A nanobody against the 14 kDa phosphohistidine phosphatase

A proline in a loop just past the end of a helix was the landmark of this site on the target, the 14 kDa phosphohistidine phosphatase from Sar. Its rigid ring offered a small nonpolar surface, while the helix beside it carried acidic and polar side chains. The binder was a nanobody. All structures and binding outcomes described here were computed predictions, and none was measured.

Target sequence: MASSGPTTNAQDQAEAAAMRKGEGRGGTIAGLPPCAIEDGLQKYVLIQVGEGHLVRGAVSAAYHRDAAQPCVEQLSALGVDYEVLGGGRIALDRASKSIKIYGFSYGFPWQGRPRHDITADVVQAHFPGWTVTTSDEGY

Starting nanobody sequence: QVQLVESGGGLVQPGGRLRLSCAASGFTFNLWVMQWYRQSPGTERELVAAISNDGIVTDYGDSVKGRFTISRDNAKTTVYLEMNSLKPEDTATYYCSANRHSTQYWGRGTQVTVSS

The two are predicted to dock like this:
């Protein structure tokens, strides 16, 4: 199921804002992969944890908060400080071994310019033989 | 200045083995994905193998899976390609490449010829 429906509404934005940043209790990341994305067109979020980053995408996500929620719940359960930095879309084409990272999220607006460059570094490390590109345009 | 210098190419019989090395300098090696490509005259350059910056994730072209192994030594800033069970179809110029997001550096290549 492609994530091509409505981009946001007031309730989505309120719920996204509520989960955007979490204060932990001194926990650490254990067993969370840096990159978890799917084949196809999907919404994605970039999450900061300490000096590191996690990328999460889901084709089934109707809102960017849907892409973030499983990871946010994991981070909260682990007691880890985190912040969702922003989001956009990832188009992953396995046949051509290409990944395009672009767009933005109304629920998780970027503080300043989109940081798809950080997402691209995380994604490229997970797909070392693939072509990874970014664009600040589109949705 | 970025340099990628391949070595270890040569002439080998079918079924033989070779080990290519690529010595890198002029950039922060442990932040970059390293790749091997190859090209024969009249063909498009094709990916042979790739390895993530920390060495954990690898990828291979379909025609070399199970025969070639990519590895890296971040302390020596060097990437390797172990080539086993070589076939005449593996004859090509092999290029080392460093890739990070939108930037890609290339070596000058080393010739591998598989012929009886």
């Amino acid at each position: 199921m492609a994530s091509s429906g409505p981009t946001t509404n007031a309730q989505d934005q309120a719920e996204a804002a509520a989960m955007r940043k979490g204060e932990g209790r001194g926990g650490t990341i254990a067993g969370l992969p840096p990159c978890a994305i799917e084949d196809g067109l999907q919404k994605y979020v970039l999450i900061q944890v300490g000096e590191g980053h996690l990328v999460r995408g889901a084709v089934s996500a109707a809102y960017h908060r849907d892409a973030a929620q499983p990871c946010v719940e994991q981070l909260s359960a682990l007691g880890v400080d985190y912040e969702v930095l922003g989001g956009g879309r990832i188009a992953l084409d396995r046949a051509s071994k290409s990944i395009k990272i672009y767009g933005f999220s109304y629920g998780f607006p970027w503080q300043g310019r989109p940081r798809h460059d950080i997402t691209a570094d995380v994604v490229q490390a997970h797909f070392p033989g693939w072509t990874v590109t970014t664009s600040d345009e589109g949705y | 200045q970025v340099q990628l210098v391949e070595s270890g190419g040569g002439l080998v019989q079918p079924g033989g083995r070779l080990r290519l090395s690529c010595a890198a300098s002029g950039f922060t090696f442990n932040l970059w994905v390293m790749q091997w490509y190859r090209q024969s005259p009249g063909t498009e350059r094709e990916l042979v193998a790739a390895i993530s910056n920390d060495g954990i994730v690898t990828d291979y072209g379909d025609s070399v899976k199970g025969r070639f192994t990519i590895s890296r030594d971040n302390a020596k800033t060097t990437v390797y390609l172990e080539m086993n069970s070589l076939k005449p179809e593996d004859t090509a110029t092999y290029y080392c490449s460093a890739n990070r997001h939108s930037t890609q550096y290339w070596g000058r290549g080393t010739q591998v010829t598989v012929s009886s």

Residues are numbered sequentially along each chain, not by an antibody scheme. In the starting model, the target's Pro128 was surrounded by the nanobody's Val33, from the first binding loop (CDR1), and Ala50 and Val57, from CDR2, while the nanobody's Gln35 hydrogen-bonded to its backbone. Framework residue Leu47 rested on the target's Gly129, and CDR3 reached the helix through Arg100 and His101. Each variant was made from, and compared with, the working design, meaning the best design up to that point.

Arg100→His, in CDR3, was predicted to weaken binding. Arginine had formed a salt bridge with Asp121 on the target's helix, and with histidine the nanobody could not be placed reliably. Histidine is shorter and mostly uncharged at neutral pH, so it probably could not maintain that pairing.

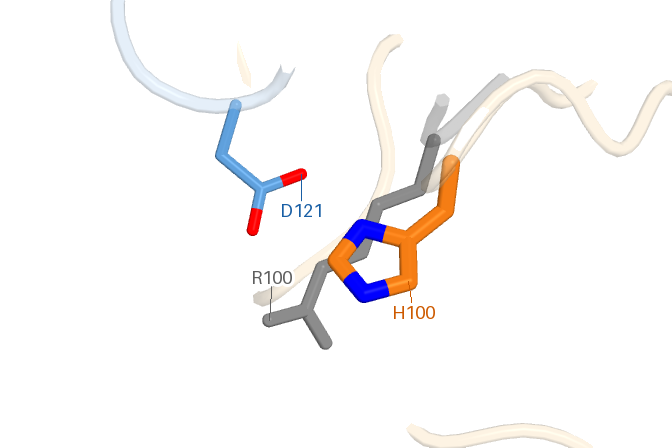
Arg100→His beside the target's Asp121, with the old side chain in gray, the new one in orange and the target in blue. In every panel, a dashed line is a polar contact in that particular model; some don't hold up in repeat predictions, and the text doesn't count them.

With Ser52→Ile, in CDR2, the modelled interface deteriorated sharply. Serine had sat against the target's Ala125, near the end of the helix. The variant gave no dependable binding arrangement, so its contacts were unknown, but the larger side chain may have lacked room.

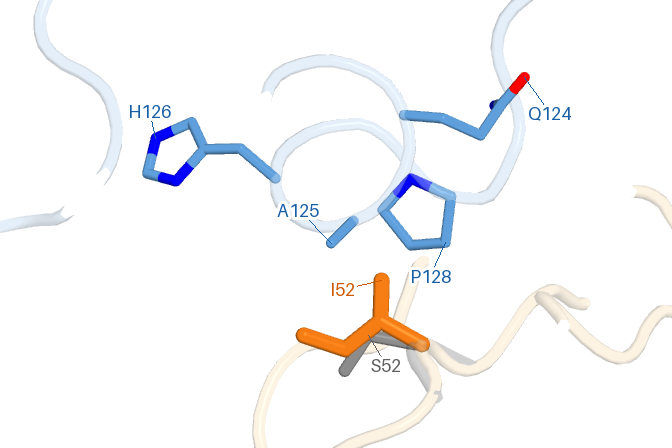
Ser52→Ile laid onto the working design's pose, near the target's Gln124, Ala125, His126 and Pro128.

Ser52→Val was predicted to weaken binding greatly. Again the serine's contact with the target's Ala125 gave way to an uncertain pose. Valine and isoleucine both branch next to the backbone and lack a hydroxyl, so either bulk or lost polarity could have been responsible. Ser52 stayed.

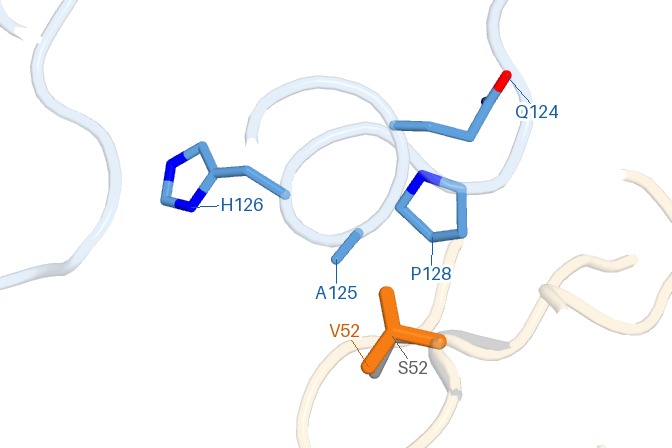
Ser52→Val superimposed on the working design's pose, with the target's Gln124, Ala125, His126 and Pro128.

Asn99→Ile, in CDR3, improved the modelled interface greatly. Asparagine had only grazed Gln124 on the target's helix, whereas isoleucine packed against it. Glutamine has a polar tip, but its methylene groups can support a nonpolar neighbor, which plausibly explained the gain. Nearby, the nanobody's His101 gained a hydrogen bond from its backbone to the target's Asp121 and lost contact with the target's Ala120. Ile99 entered the working design.

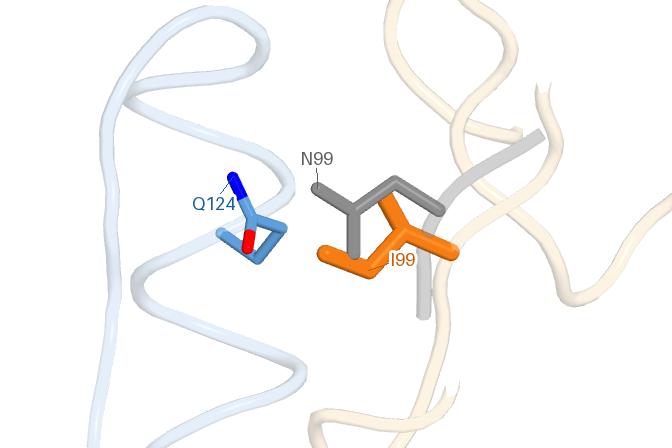
Asn99→Ile next to the target's Gln124.

Ser102→Thr, further along CDR3, was predicted to strengthen binding. In the working design, serine had hydrogen-bonded to the backbone of Val132 in a target strand. Threonine only brushed the target's Ala120, Val132, Thr133 and Thr134. Exchanging a hydrogen bond for such faint contacts did not explain the improvement. Thr102 was carried forward.

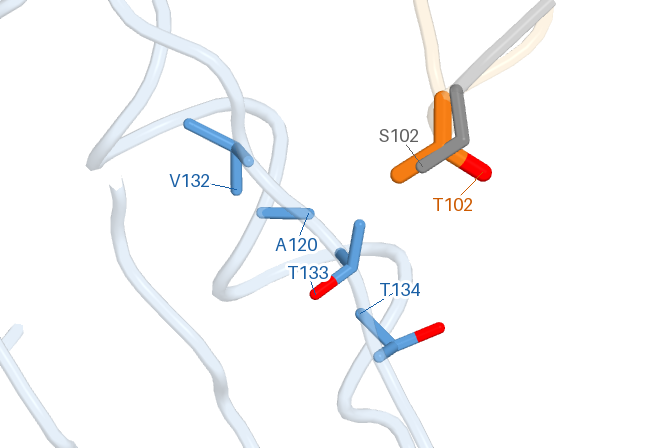
Ser102→Thr among the target's Ala120, Val132, Thr133 and Thr134.

Arg100→Lys left the modelled interface essentially unchanged. Lysine formed a salt bridge with the target's Asp121, as arginine had, suggesting that a positive charge on a long, flexible side chain mattered more than the exact group carrying it. The working design kept arginine.

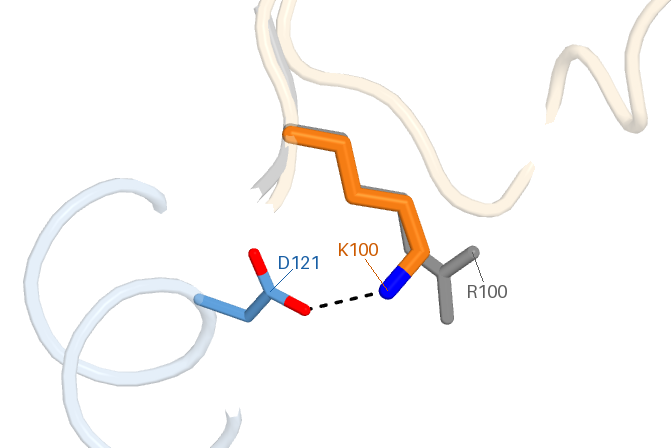
Arg100→Lys beside the target's Asp121.

After His101→Gly, in CDR3, the modelled interface deteriorated. Histidine had lain against the target's Asp117 and Asp121, hydrogen-bonding to the backbone of the first and also to the second. Glycine retained only the bond from its own backbone to Asp121. Elsewhere, the nanobody's Asp59 gained a salt bridge with the target's Lys97, and its Arg100 packed against Asp121, but these apparently did not make up for the missing side chain.

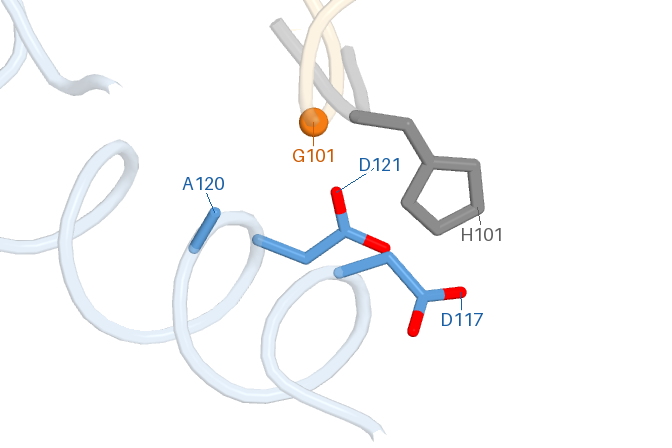
His101→Gly with the target's Asp117, Ala120 and Asp121.

His101→Glu was predicted to weaken binding severely. Glutamate kept the backbone hydrogen bond and some packing with the target's Asp121, but lost histidine's other hydrogen bonds and brought a negative charge close to both Asp117 and Asp121. Repulsion from this acidic patch was the likely cause. The salt bridge from the nanobody's Asp59 to the target's Lys97 appeared here too.

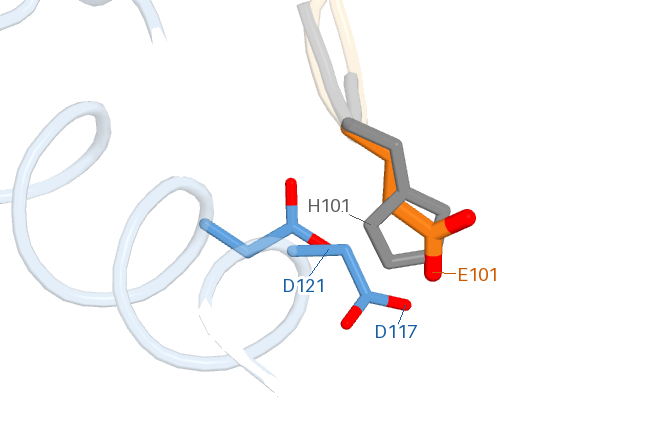
His101→Glu facing the target's Asp117 and Asp121.

With His101→Ser, the modelled interface improved. Serine gave up histidine's contacts with the target's Asp117 but still hydrogen-bonded to Asp121 through both backbone and side chain. A hydroxyl is a compact, uncharged donor well suited to a carboxylate, and the comparison with glycine suggested that this side-chain bond was valuable. Ser101 joined Ile99 and Thr102 in the working design.

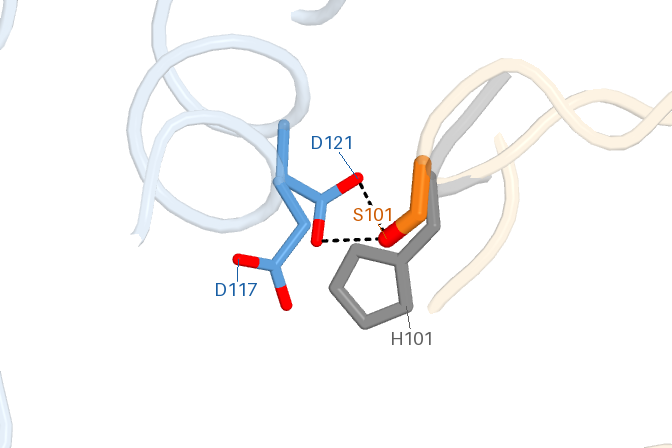
His101→Ser facing the target's Asp117 and Asp121.

Ile99→Asn, which restored the starting residue, made the modelled interface deteriorate sharply. Packing against the target's Gln124 shrank to a glancing touch, although the nanobody's Asp59 again paired with the target's Lys97. The reversal indicated that isoleucine still mattered after its CDR3 neighbors had changed, and it was retained.

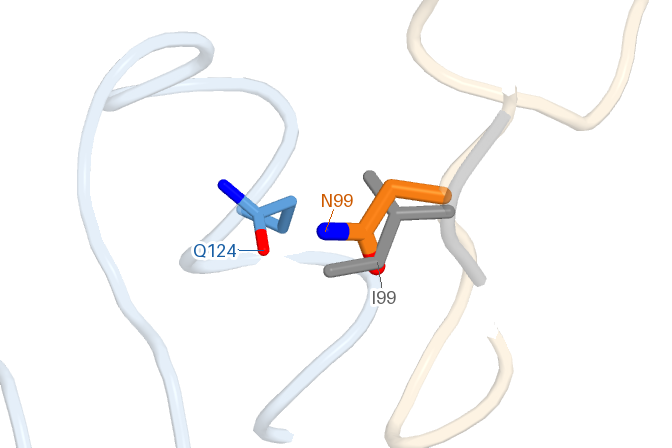
Ile99→Asn next to the target's Gln124.

Ser101→Lys was predicted to weaken binding greatly. Lysine lay against the target's Asp117 and Asp121 and formed a salt bridge with Asp117, while the nanobody's Arg100 gained packing on Asp121. However, both of serine's hydrogen bonds to Asp121 disappeared, and the new positive charge came close to the target's Arg115. These costs probably outweighed the salt bridge: an acidic patch can have a basic neighbor within reach of a long side chain. Ser101 stayed.

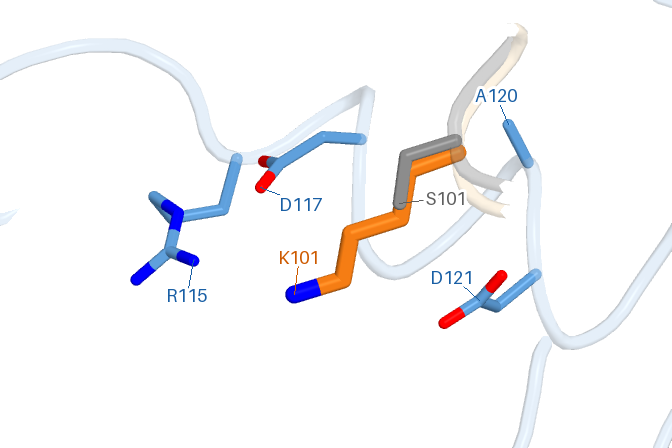
Ser101→Lys among the target's Arg115, Asp117, Ala120 and Asp121.

Arg100→Tyr brought a large deterioration in the modelled interface. The design with arginine had a salt bridge to the target's Asp121, whereas the variant yielded no trustworthy complex. Taken with histidine and lysine, the uncharged tyrosine supported the inference that this position needed a positive charge.

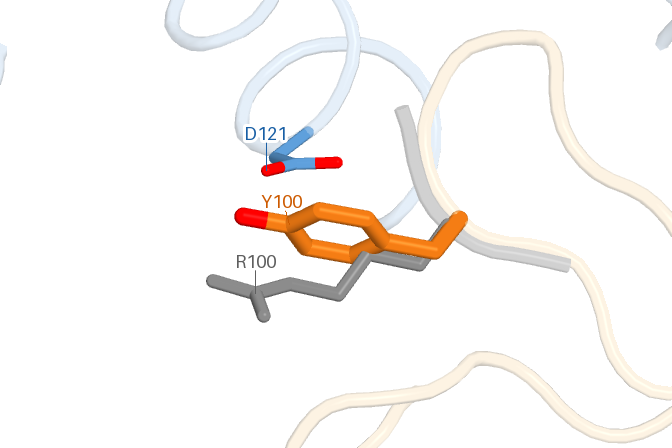
Arg100→Tyr laid onto the working design's pose, beside the target's Asp121.

Ile51→Tyr, in CDR2, was predicted to weaken binding substantially. Both residues made only marginal contact with the target's Pro128, so direct contacts did not account for the loss. The nanobody did shift on the target, perhaps because accommodating the aromatic ring disturbed the neighboring CDR2 residues.

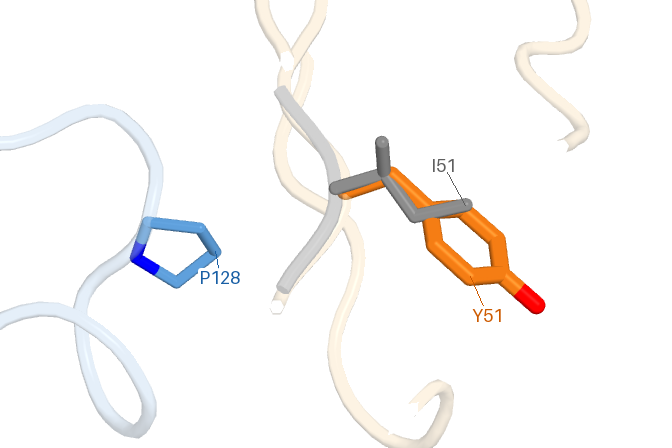
Ile51→Tyr near the target's Pro128.

With Ala50→Val, also in CDR2, the modelled interface deteriorated severely. Alanine's methyl group had rested on the target's Pro128, and with valine no reliable placement emerged. Both side chains are nonpolar, so size was the likelier problem: the space around the proline may already have been filled.

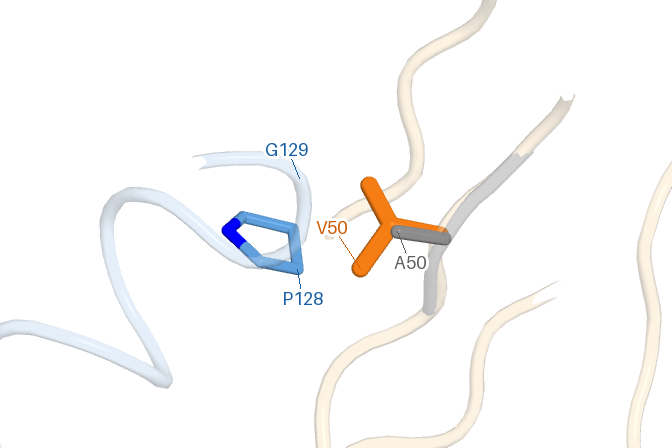
Ala50→Val superimposed on the working design's pose, with the target's Pro128 and Gly129.

Ile99→Pro was predicted to weaken binding. Proline still packed against the target's Gln124, but contacts changed elsewhere. The nanobody's Val33 replaced its Ser52 against the target's Ala125, its Asp59 paired with the target's Lys97, and its Arg100 packed against the target's Asp121. These changes offered no clear explanation, although proline's constrained backbone may have suited CDR3 less well. The edit was not kept.

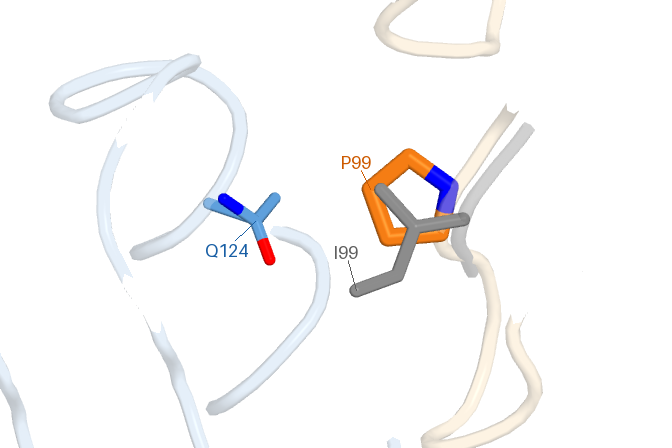
Ile99→Pro next to the target's Gln124.

The best design overall carried Asn99→Ile + His101→Ser + Ser102→Thr. Its modelled interface was greatly improved over that of the starting nanobody and was predicted with confidence.

Final nanobody sequence: QVQLVESGGGLVQPGGRLRLSCAASGFTFNLWVMQWYRQSPGTERELVAAISNDGIVTDYGDSVKGRFTISRDNAKTTVYLEMNSLKPEDTATYYCSAIRSTTQYWGRGTQVTVSS

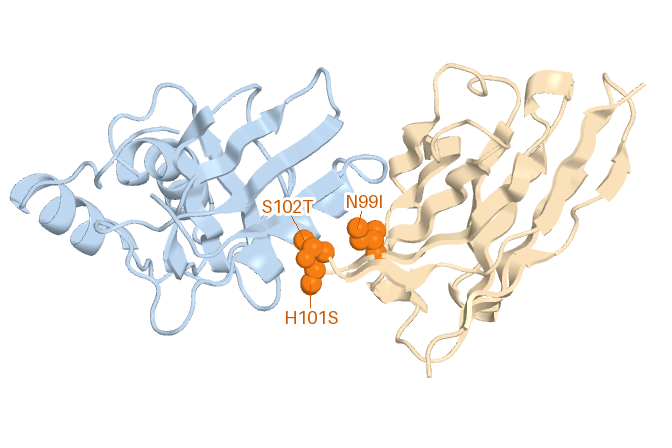
The whole final complex, with the target in pale blue, the nanobody in pale orange and its changed side chains, Ile99, Ser101 and Thr102, as orange spheres.

The predictions favored a binder that fitted closely around the target's Pro128 loop. The nanobody's Val33, Ala50 and Val57 enclosed the proline, its Gln35 bonded to the proline's backbone, and its Leu47 and Ser52 covered the target's Gly129 and Ala125, respectively. Of these, only positions 50 and 52 were varied, and both did best with their original small side chains.

Along the target's helix, the predictions favored a distinct chemistry at each CDR3 position: nonpolar isoleucine at 99 against the target's Gln124, arginine or lysine at 100 to pair with the target's Asp121, and a small, neutral hydrogen-bond donor at 101 for the same aspartate. Threonine was preferred at 102, where it rested on the target's Thr133 in the final model. The choices to avoid in the binder were larger side chains at 50 to 52, asparagine or proline at 99, an uncharged residue at 100, and glycine or a charge of either sign at 101.